The target is a bacterial protein annotated as uracil-DNA glycosylase, and its sequence here may cover just one domain.

Target sequence: MVIGPAPLCMFCKHYRGNWICKAFPKGIPEEIVLSATDHREPFAGDRGIRFEPVDERAEDYAQELFGGSEGTR

The site combines the target's N-terminal loop (Met1 to Pro7), a helical patch at Met10 and Phe11, a loop from Tyr15 to Trp19, and helical residues including Val33, Leu34, Arg57 and Tyr61. A 76-residue minibinder meets this largely nonpolar surface with its first two helices and the loop between them.

Starting binder: SRRAALQAFKEFATFAVLLSRKSGKTSDDEVVRHLRQFLRVVGLDASDNKLRKIVAEPSASDIKREAAEVFNEAYN

Structure prediction before any mutation:
């Protein structure tokens, strides 16, 4: 297991601290914490809540990490 | 908010430093890079020397304390 970039959760409107967010009140899944999966997409148990960037820099970061739906240039 | 970003930075720094030690495969330079990237996402930056002080701390509470100092210095 190798440390990766900061998960999107660190820059999400729904983050509550202590590795908890509105989508995962009992703890953010390891796949999301390690940036192995893109929580801009639905994830099992997320209660219909996904990444919402706190600002433009957070949105840009998500695109840098996982790409955009419009493809790469 | 700034308070939320500070809390998240402390939590990520603790996670990154401790996981790096557990894995034994991640260099200090790599952890420093991830910490700087975090700060840049929230509109801040810090020197490598200051970030290495975070990476060198022995415990979770010491990592959180040093991370807070670096964040607050970068903010000012």

Structures and binding outcomes alike are predictions from a modelled interface, not measurements. Every change is in the binder, and each mutant is compared with its parent, the best design so far.

Is arginine in place of Glu11, with leucine in place of Phe15, favourable for binding? In helix 1, Glu11 hydrogen-bonds to target Tyr15 and the Asn18 backbone, while Phe15 touches target Trp19, Val33 and Leu34.

Prediction: Strongly unfavourable. No reliable bound arrangement emerges, so contacts cannot explain the loss.

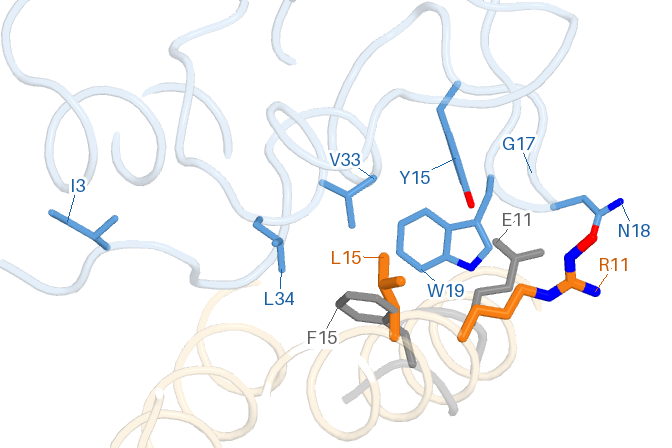
Arginine in place of Glu11 and leucine in place of Phe15 near target Tyr15 and Trp19, with old side chains gray, new ones orange and target residues blue. Each close-up shows one of several predicted models, with close polar atoms joined by dashes; the text follows the consensus of the predictions, so the two can differ.

With leucine in place of Ala8 and arginine in place of Glu11, how does stickiness change? Ala8 rests against target Met10 and Tyr15, beside Glu11's hydrogen bonds.

Prediction: Far less sticky. The binder's placement is again uncertain. The shared arginine is a plausible cause, since it cannot accept hydrogen bonds as glutamate does, but it is never tested alone.

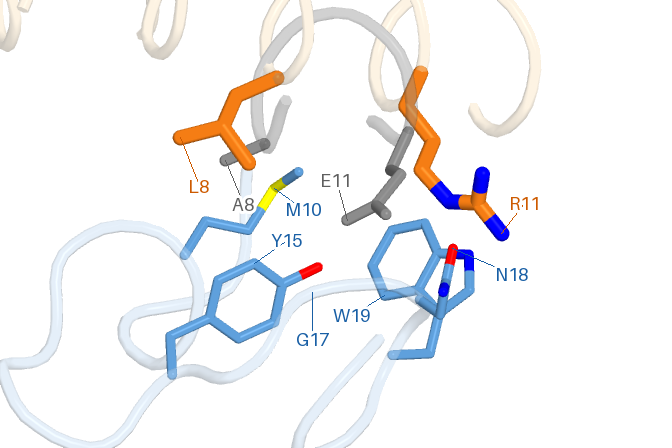
Leucine in place of Ala8 and arginine in place of Glu11, near target Met10 and Tyr15.

Where does a mutant stand with valine in place of His34 and leucine in place of Phe38? In helix 2, His34 touches target Gly4 and Pro5, and Phe38 covers target Ala6, Met10 and Phe11.

Prediction: Behind the parent. Val34 misses target Gly4 and Leu38 misses target Met10, suggesting that the smaller side chains cover this surface less well.

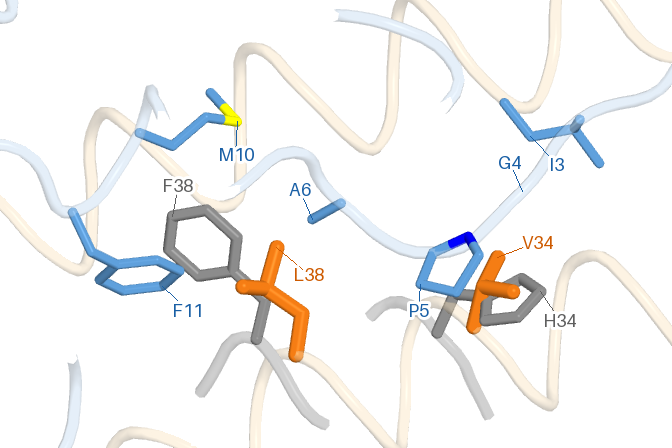
Valine in place of His34 and leucine in place of Phe38, near target Pro5, Met10 and Phe11.

Does tyrosine in place of Phe12 make the binder stick better? This helix 1 ring lies along target Pro5, Ala6 and Pro7.

Prediction: No, binding stays roughly where it was, and the parent is kept. Tyr12 retains those contacts and hydrogen-bonds to the target backbone at Gly4 and Ala6. The cost of stripping water from its hydroxyl may offset that gain.

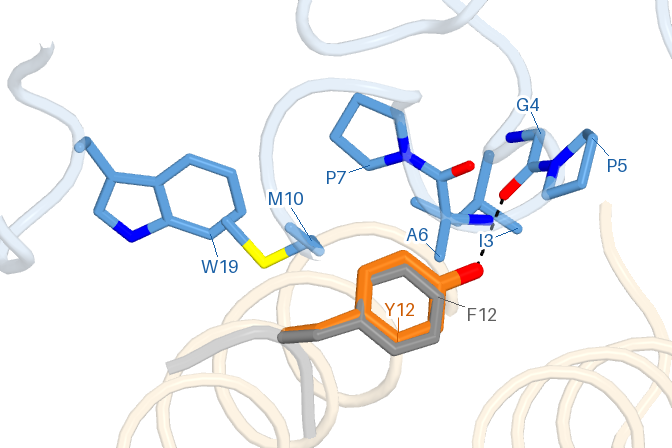
Tyrosine in place of Phe12, beside target Gly4 to Pro7.

Will tyrosine in place of Glu11 let the binder engage more strongly? Besides bonding to target Tyr15 and Asn18, the glutamate touches target Gly17 and Trp19.

Prediction: No, less strongly. Tyr11 leans on target Asn18 and Trp19 but makes neither hydrogen bond, and packing apparently cannot replace them.

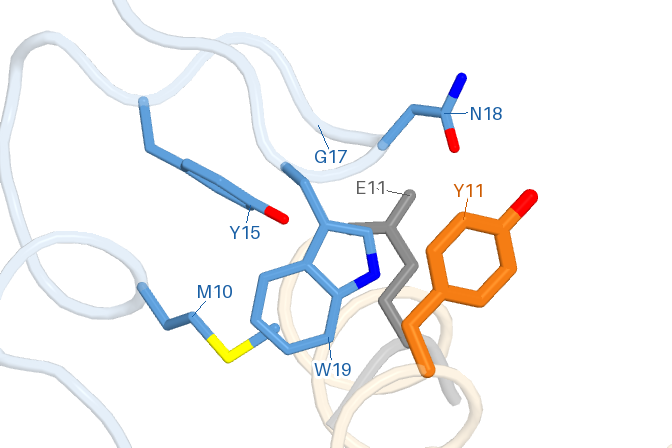
Tyrosine in place of Glu11, near target Tyr15, Asn18 and Trp19.

How would you categorise phenylalanine in place of Ala8 with leucine in place of Phe38? Ala8 meets target Met10 and Tyr15, and Phe38 meets target Ala6, Met10 and Phe11.

Prediction: Affinity-reducing. Phe8 additionally reaches target Phe11, but Leu38 loses target Met10, and binder Glu11 loses target Gly17 and Trp19. The added ring may disturb its neighbours without making up for the removed one.

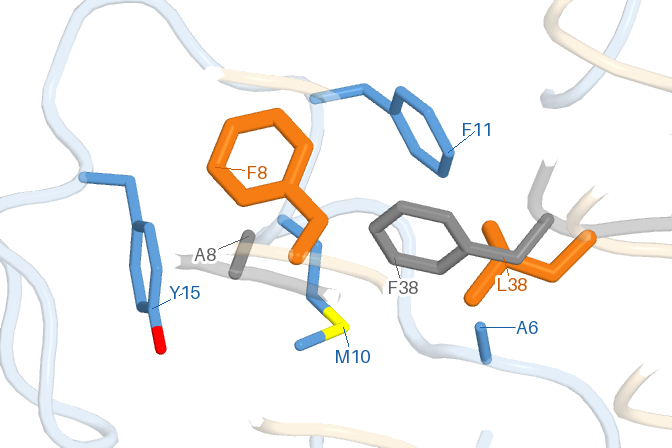
Phenylalanine in place of Ala8 and leucine in place of Phe38, around target Met10 and Phe11.

Is lysine in place of Leu6, with leucine in place of Phe15, favourable for binding? Leu6 in helix 1 has no lasting target contact, while Phe15 touches target Trp19, Val33 and Leu34.

Prediction: Favourable, and this mutant becomes the parent. Leu15 keeps target Trp19 and trades the other two for target Ile3, which binder Phe12 now also reaches. Leucine may let the target's N-terminal loop settle closer, though the lysine could contribute too.

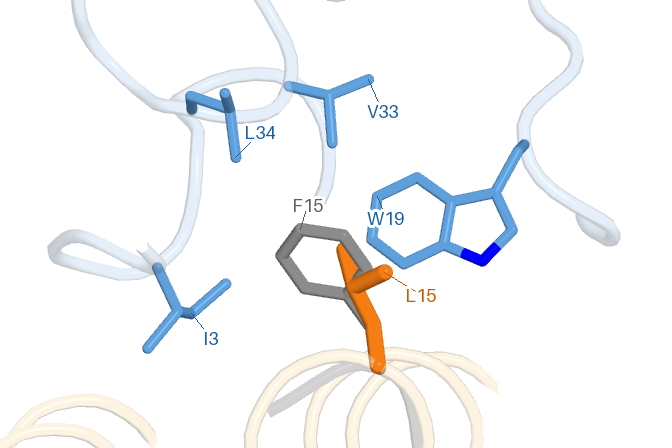
Leucine in place of Phe15, among target Ile3, Trp19, Val33 and Leu34.

With serine in place of Leu15 and leucine in place of Phe38, is the binder more or less sticky? Leu15 touches target Ile3 and Trp19, and Phe38 covers the patch around target Met10.

Prediction: Far less sticky. No dependable complex emerges. Shrinking two hydrophobic side chains at once probably removes too much buried surface.

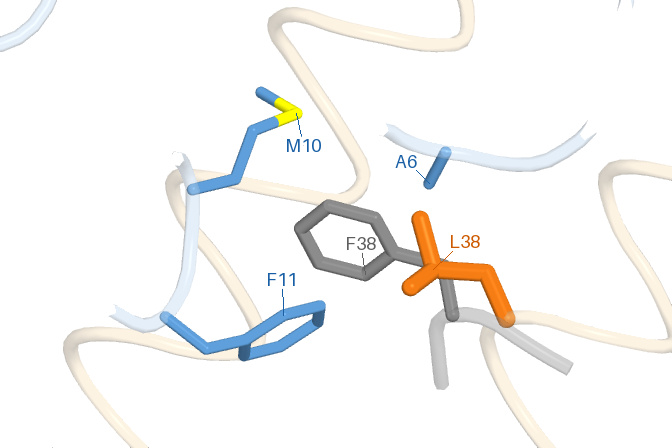
Leucine in place of Phe38, near target Ala6, Met10 and Phe11.

Where do isoleucine in place of Ala8 and asparagine in place of Ala16 leave the binder? Ala8 now only grazes target Met10 and Tyr15, while Ala16, further along helix 1, touches target Ile3.

Prediction: Far behind the parent. Ile8 packs against both its partners and Asn16 hydrogen-bonds to the target's Gly4 backbone, but binder positions 12, 16 and 26 lose target Ile3. That lost packing likely outweighs the gains.

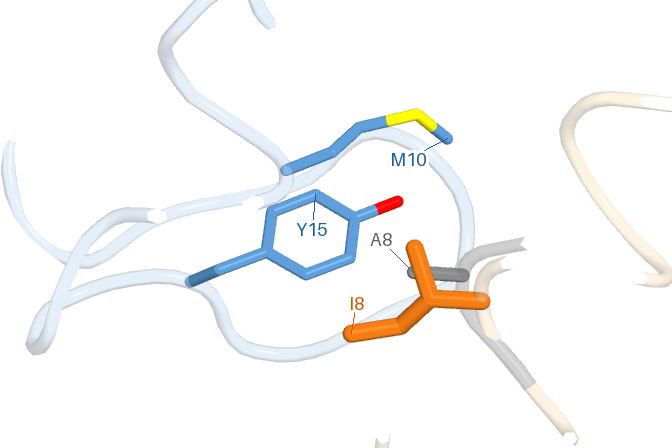
Isoleucine in place of Ala8, beside target Met10 and Tyr15.

Does methionine in place of Ala8, with tyrosine in place of Phe12, improve binding? Ala8 brushes target Met10 and Tyr15, and Phe12 contacts target Ile3 and Pro5 to Pro7.

Prediction: No, it makes binding worse. Met8 settles against both its partners, while Tyr12 bonds to the target's Gly4 backbone but loses target Ile3. Since tyrosine alone is neutral in the earlier parent, bulk at position 8 is the likelier cause.

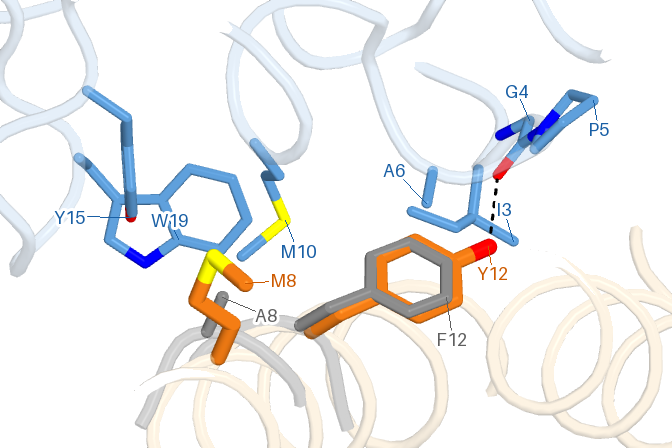
Methionine in place of Ala8 and tyrosine in place of Phe12, near target Gly4, Met10 and Tyr15.

Will threonine in place of Gln37 let the binder engage more strongly? This helix 2 glutamine rests on target Tyr61.

Prediction: Yes, more strongly, and the change is carried forward. Thr37 keeps that contact, and binder Arg40 gains a salt bridge to target Glu64. The shorter side chain may give the charged pair room to meet.

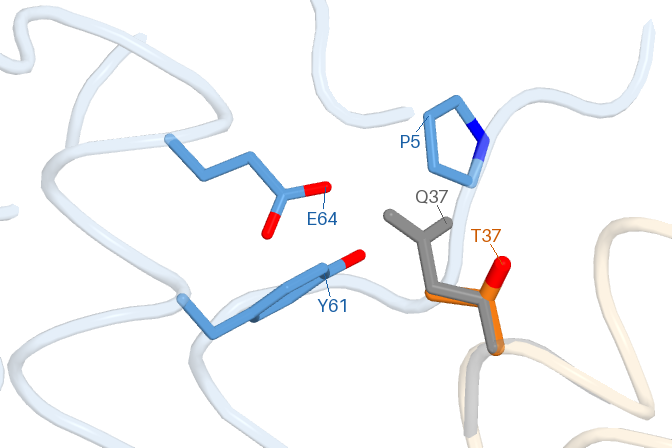
Threonine in place of Gln37, near target Pro5, Tyr61 and Glu64.

How would you categorise tyrosine in place of Phe38 with leucine in place of Arg40? Phe38 now touches target Met10 and Phe11, and Arg40 pairs with target Glu64.

Prediction: Affinity-reducing. Tyr38 keeps both contacts, but Leu40 merely skims target Arg57. Losing the salt bridge is the likely cost, although a hydroxyl on a nonpolar patch may add to it.

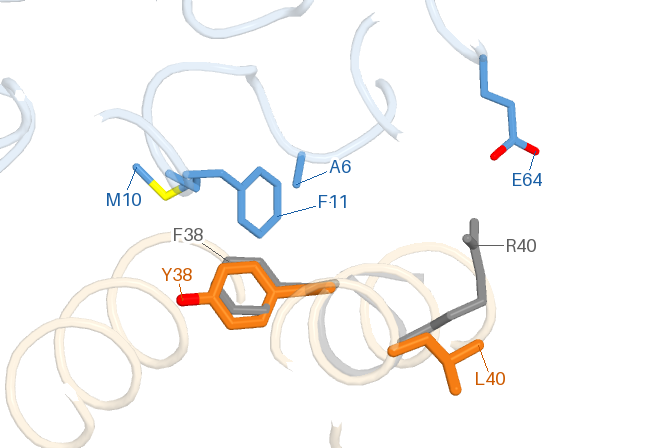
Tyrosine in place of Phe38 and leucine in place of Arg40, near target Met10, Phe11 and Glu64.

Is lysine in place of Arg21 favourable for binding? This helix 1 arginine has no persistent target contact.

Prediction: Unfavourable. Lys21 has none either, yet the bridge from binder Arg40 to target Glu64 disappears. The contacts do not explain this indirect effect.

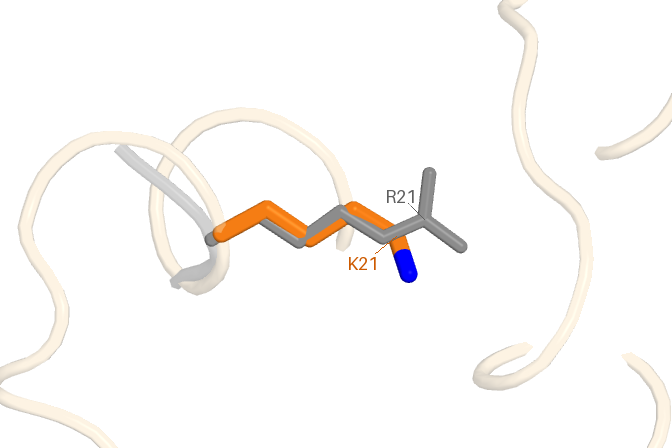
Lysine in place of Arg21, with no target residue close enough to draw.

With valine in place of Ala16 and methionine in place of Lys25, how does stickiness change? Ala16 touches target Ile3, and Lys25, in the binder's loop, touches target Val2.

Prediction: Far less sticky. Val16 keeps its contact, but Met25 lets go, binder Leu15 loses target Ile3, and the salt bridge opens. Branched valine may crowd a tight spot, though either change could be responsible.

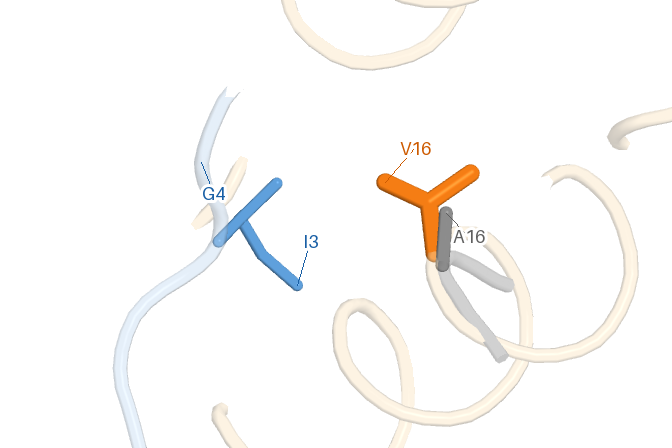
Valine in place of Ala16, beside target Ile3 and Gly4.

Where does serine in place of His34 leave the binder? The histidine lies against target Gly4 and Pro5.

Prediction: Far behind the parent. Ser34 scarcely reaches either residue, and the salt bridge is lost. Serine is probably too small to support this stretch of the target's loop.

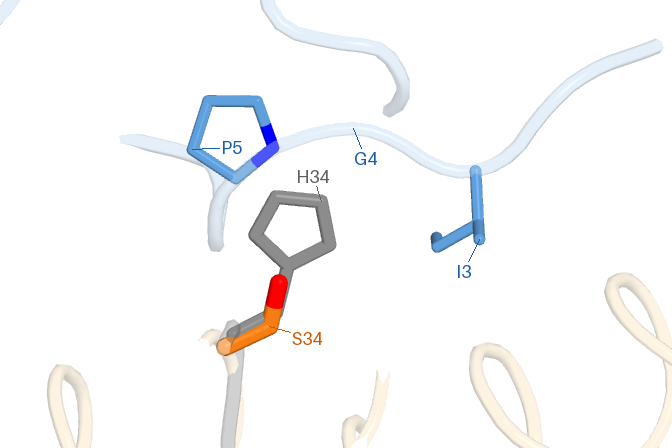
Serine in place of His34, near target Ile3, Gly4 and Pro5.

Does alanine in place of Arg2, with tyrosine in place of Phe12, make the binder stick better? Arg2, early in helix 1, has no stable target contact, while Phe12 touches target Ile3 and Pro5 to Pro7.

Prediction: Yes, it improves binding, and both changes are kept. Tyr12 retains those contacts, adds target Met10 and hydrogen-bonds to the target backbone at Gly4 and Ala6. Binder Phe38 also regains target Ala6. Unlike the earlier tyrosines here, this one bonds while also touching target Ile3, which may explain the difference, though Ala2 could share the credit.

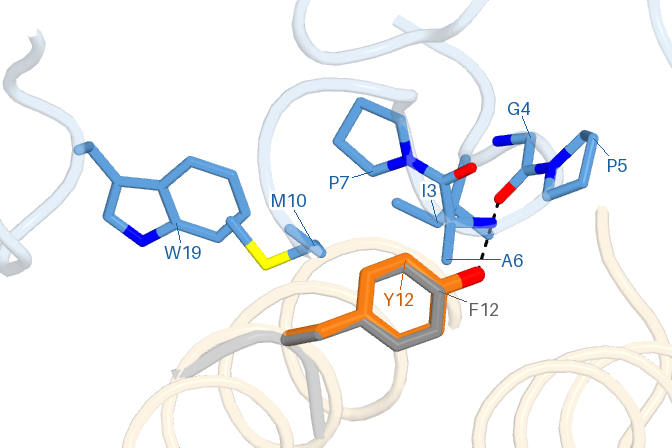
Tyrosine in place of Phe12, beside target Ile3 to Pro7 and Met10.

Will phenylalanine in place of Leu15, with proline in place of Ser23, strengthen engagement? Leu15 contacts target Ile3 and Trp19, and Ser23, late in helix 1, grazes target Met1.

Prediction: No, the binder engages far less strongly. Phe15 trades target Ile3 for Val33 and Leu34, and binder Tyr12 loses target Ile3 and its bond to target Ala6. The larger ring may shift the fit, and proline may distort the helix.

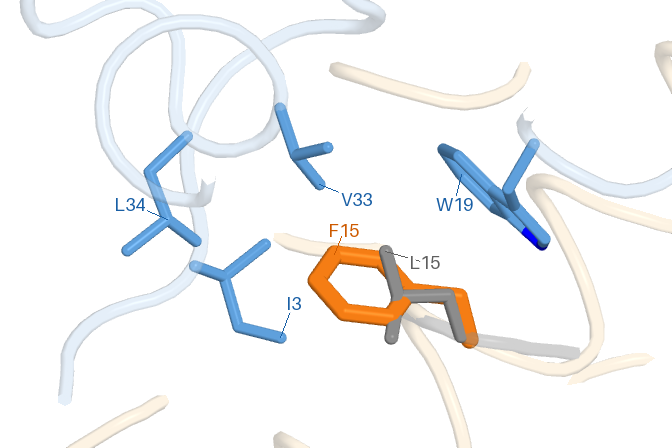
Phenylalanine in place of Leu15, among target Ile3, Trp19, Val33 and Leu34.

How would you categorise phenylalanine in place of Leu19 with isoleucine in place of Glu30? Leu19 in helix 1 touches target Met1 and Ile3, while Glu30 in helix 2 has no regular target partner.

Prediction: Strongly affinity-reducing. Phe19 adds target Val2 and Leu34 and Ile30 adds nothing, while binder Tyr12 loses target Ile3 and the salt bridge breaks. The ring may win its contacts by displacing the target's loop, but its effect is not isolated.

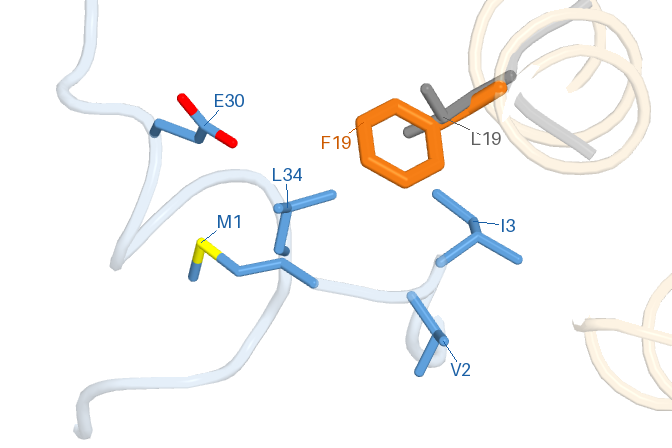
Phenylalanine in place of Leu19, near target Met1, Val2, Ile3 and Leu34.

Is leucine in place of Val41 favourable for binding? This helix 2 valine sits among target Phe11, Arg57 and Tyr61.

Prediction: Strongly unfavourable. Leu41 touches the same residues, but binder Thr37 loses target Tyr61 and the salt bridge opens. The longer side chain probably wedges the helix away from the target.

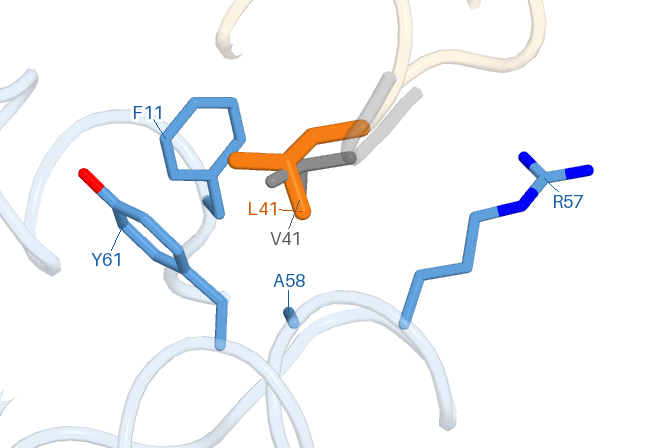
Leucine in place of Val41, among target Phe11, Arg57, Ala58 and Tyr61.

The best design overall has alanine in place of Arg2, lysine in place of Leu6, tyrosine in place of Phe12, leucine in place of Phe15 and threonine in place of Gln37. It is predicted to bind far better than the starting binder, with a confidently modelled interface.

Final binder: SARAAKQAFKEYATLAVLLSRKSGKTSDDEVVRHLRTFLRVVGLDASDNKLRKIVAEPSASDIKREAAEVFNEAYN

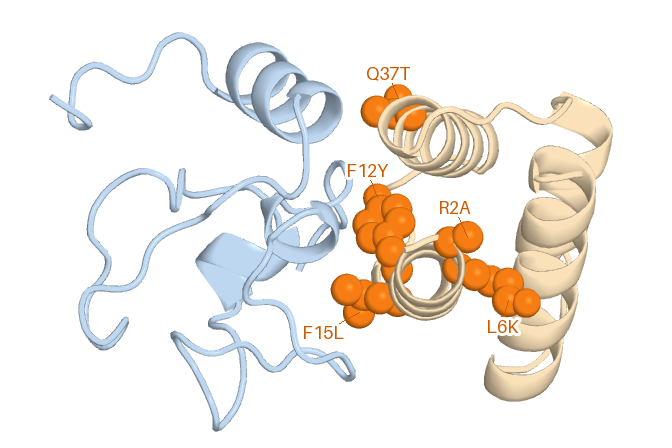
The whole final complex, with the target pale blue, the binder pale orange and side chains that differ from the start as orange spheres.

For this target, the predictions favour a binder that cradles the N-terminal loop, especially target Ile3, with binder Tyr12, Leu15, Ala16, Leu19 and Thr26. That means a ring at 12, whose hydroxyl can reach the target backbone, medium aliphatic side chains at 15 and 19, and a small one at 16. Several of these preferences come from paired changes and remain tentative. Binder Glu11 adds hydrogen bonds to target Tyr15 and Asn18.

In the binder's second helix, the predictions favour histidine at 34 against target Gly4 and Pro5, phenylalanine at 38 over target Met10 and Phe11, compact threonine and valine at 37 and 41 against target Tyr61, and arginine at 40 to pair with target Glu64. They argue against replacing binder Glu11, shrinking positions 34 or 38, or adding bulk at 8, 16, 19 or 41, since mutants with larger side chains there repeatedly lose contacts elsewhere.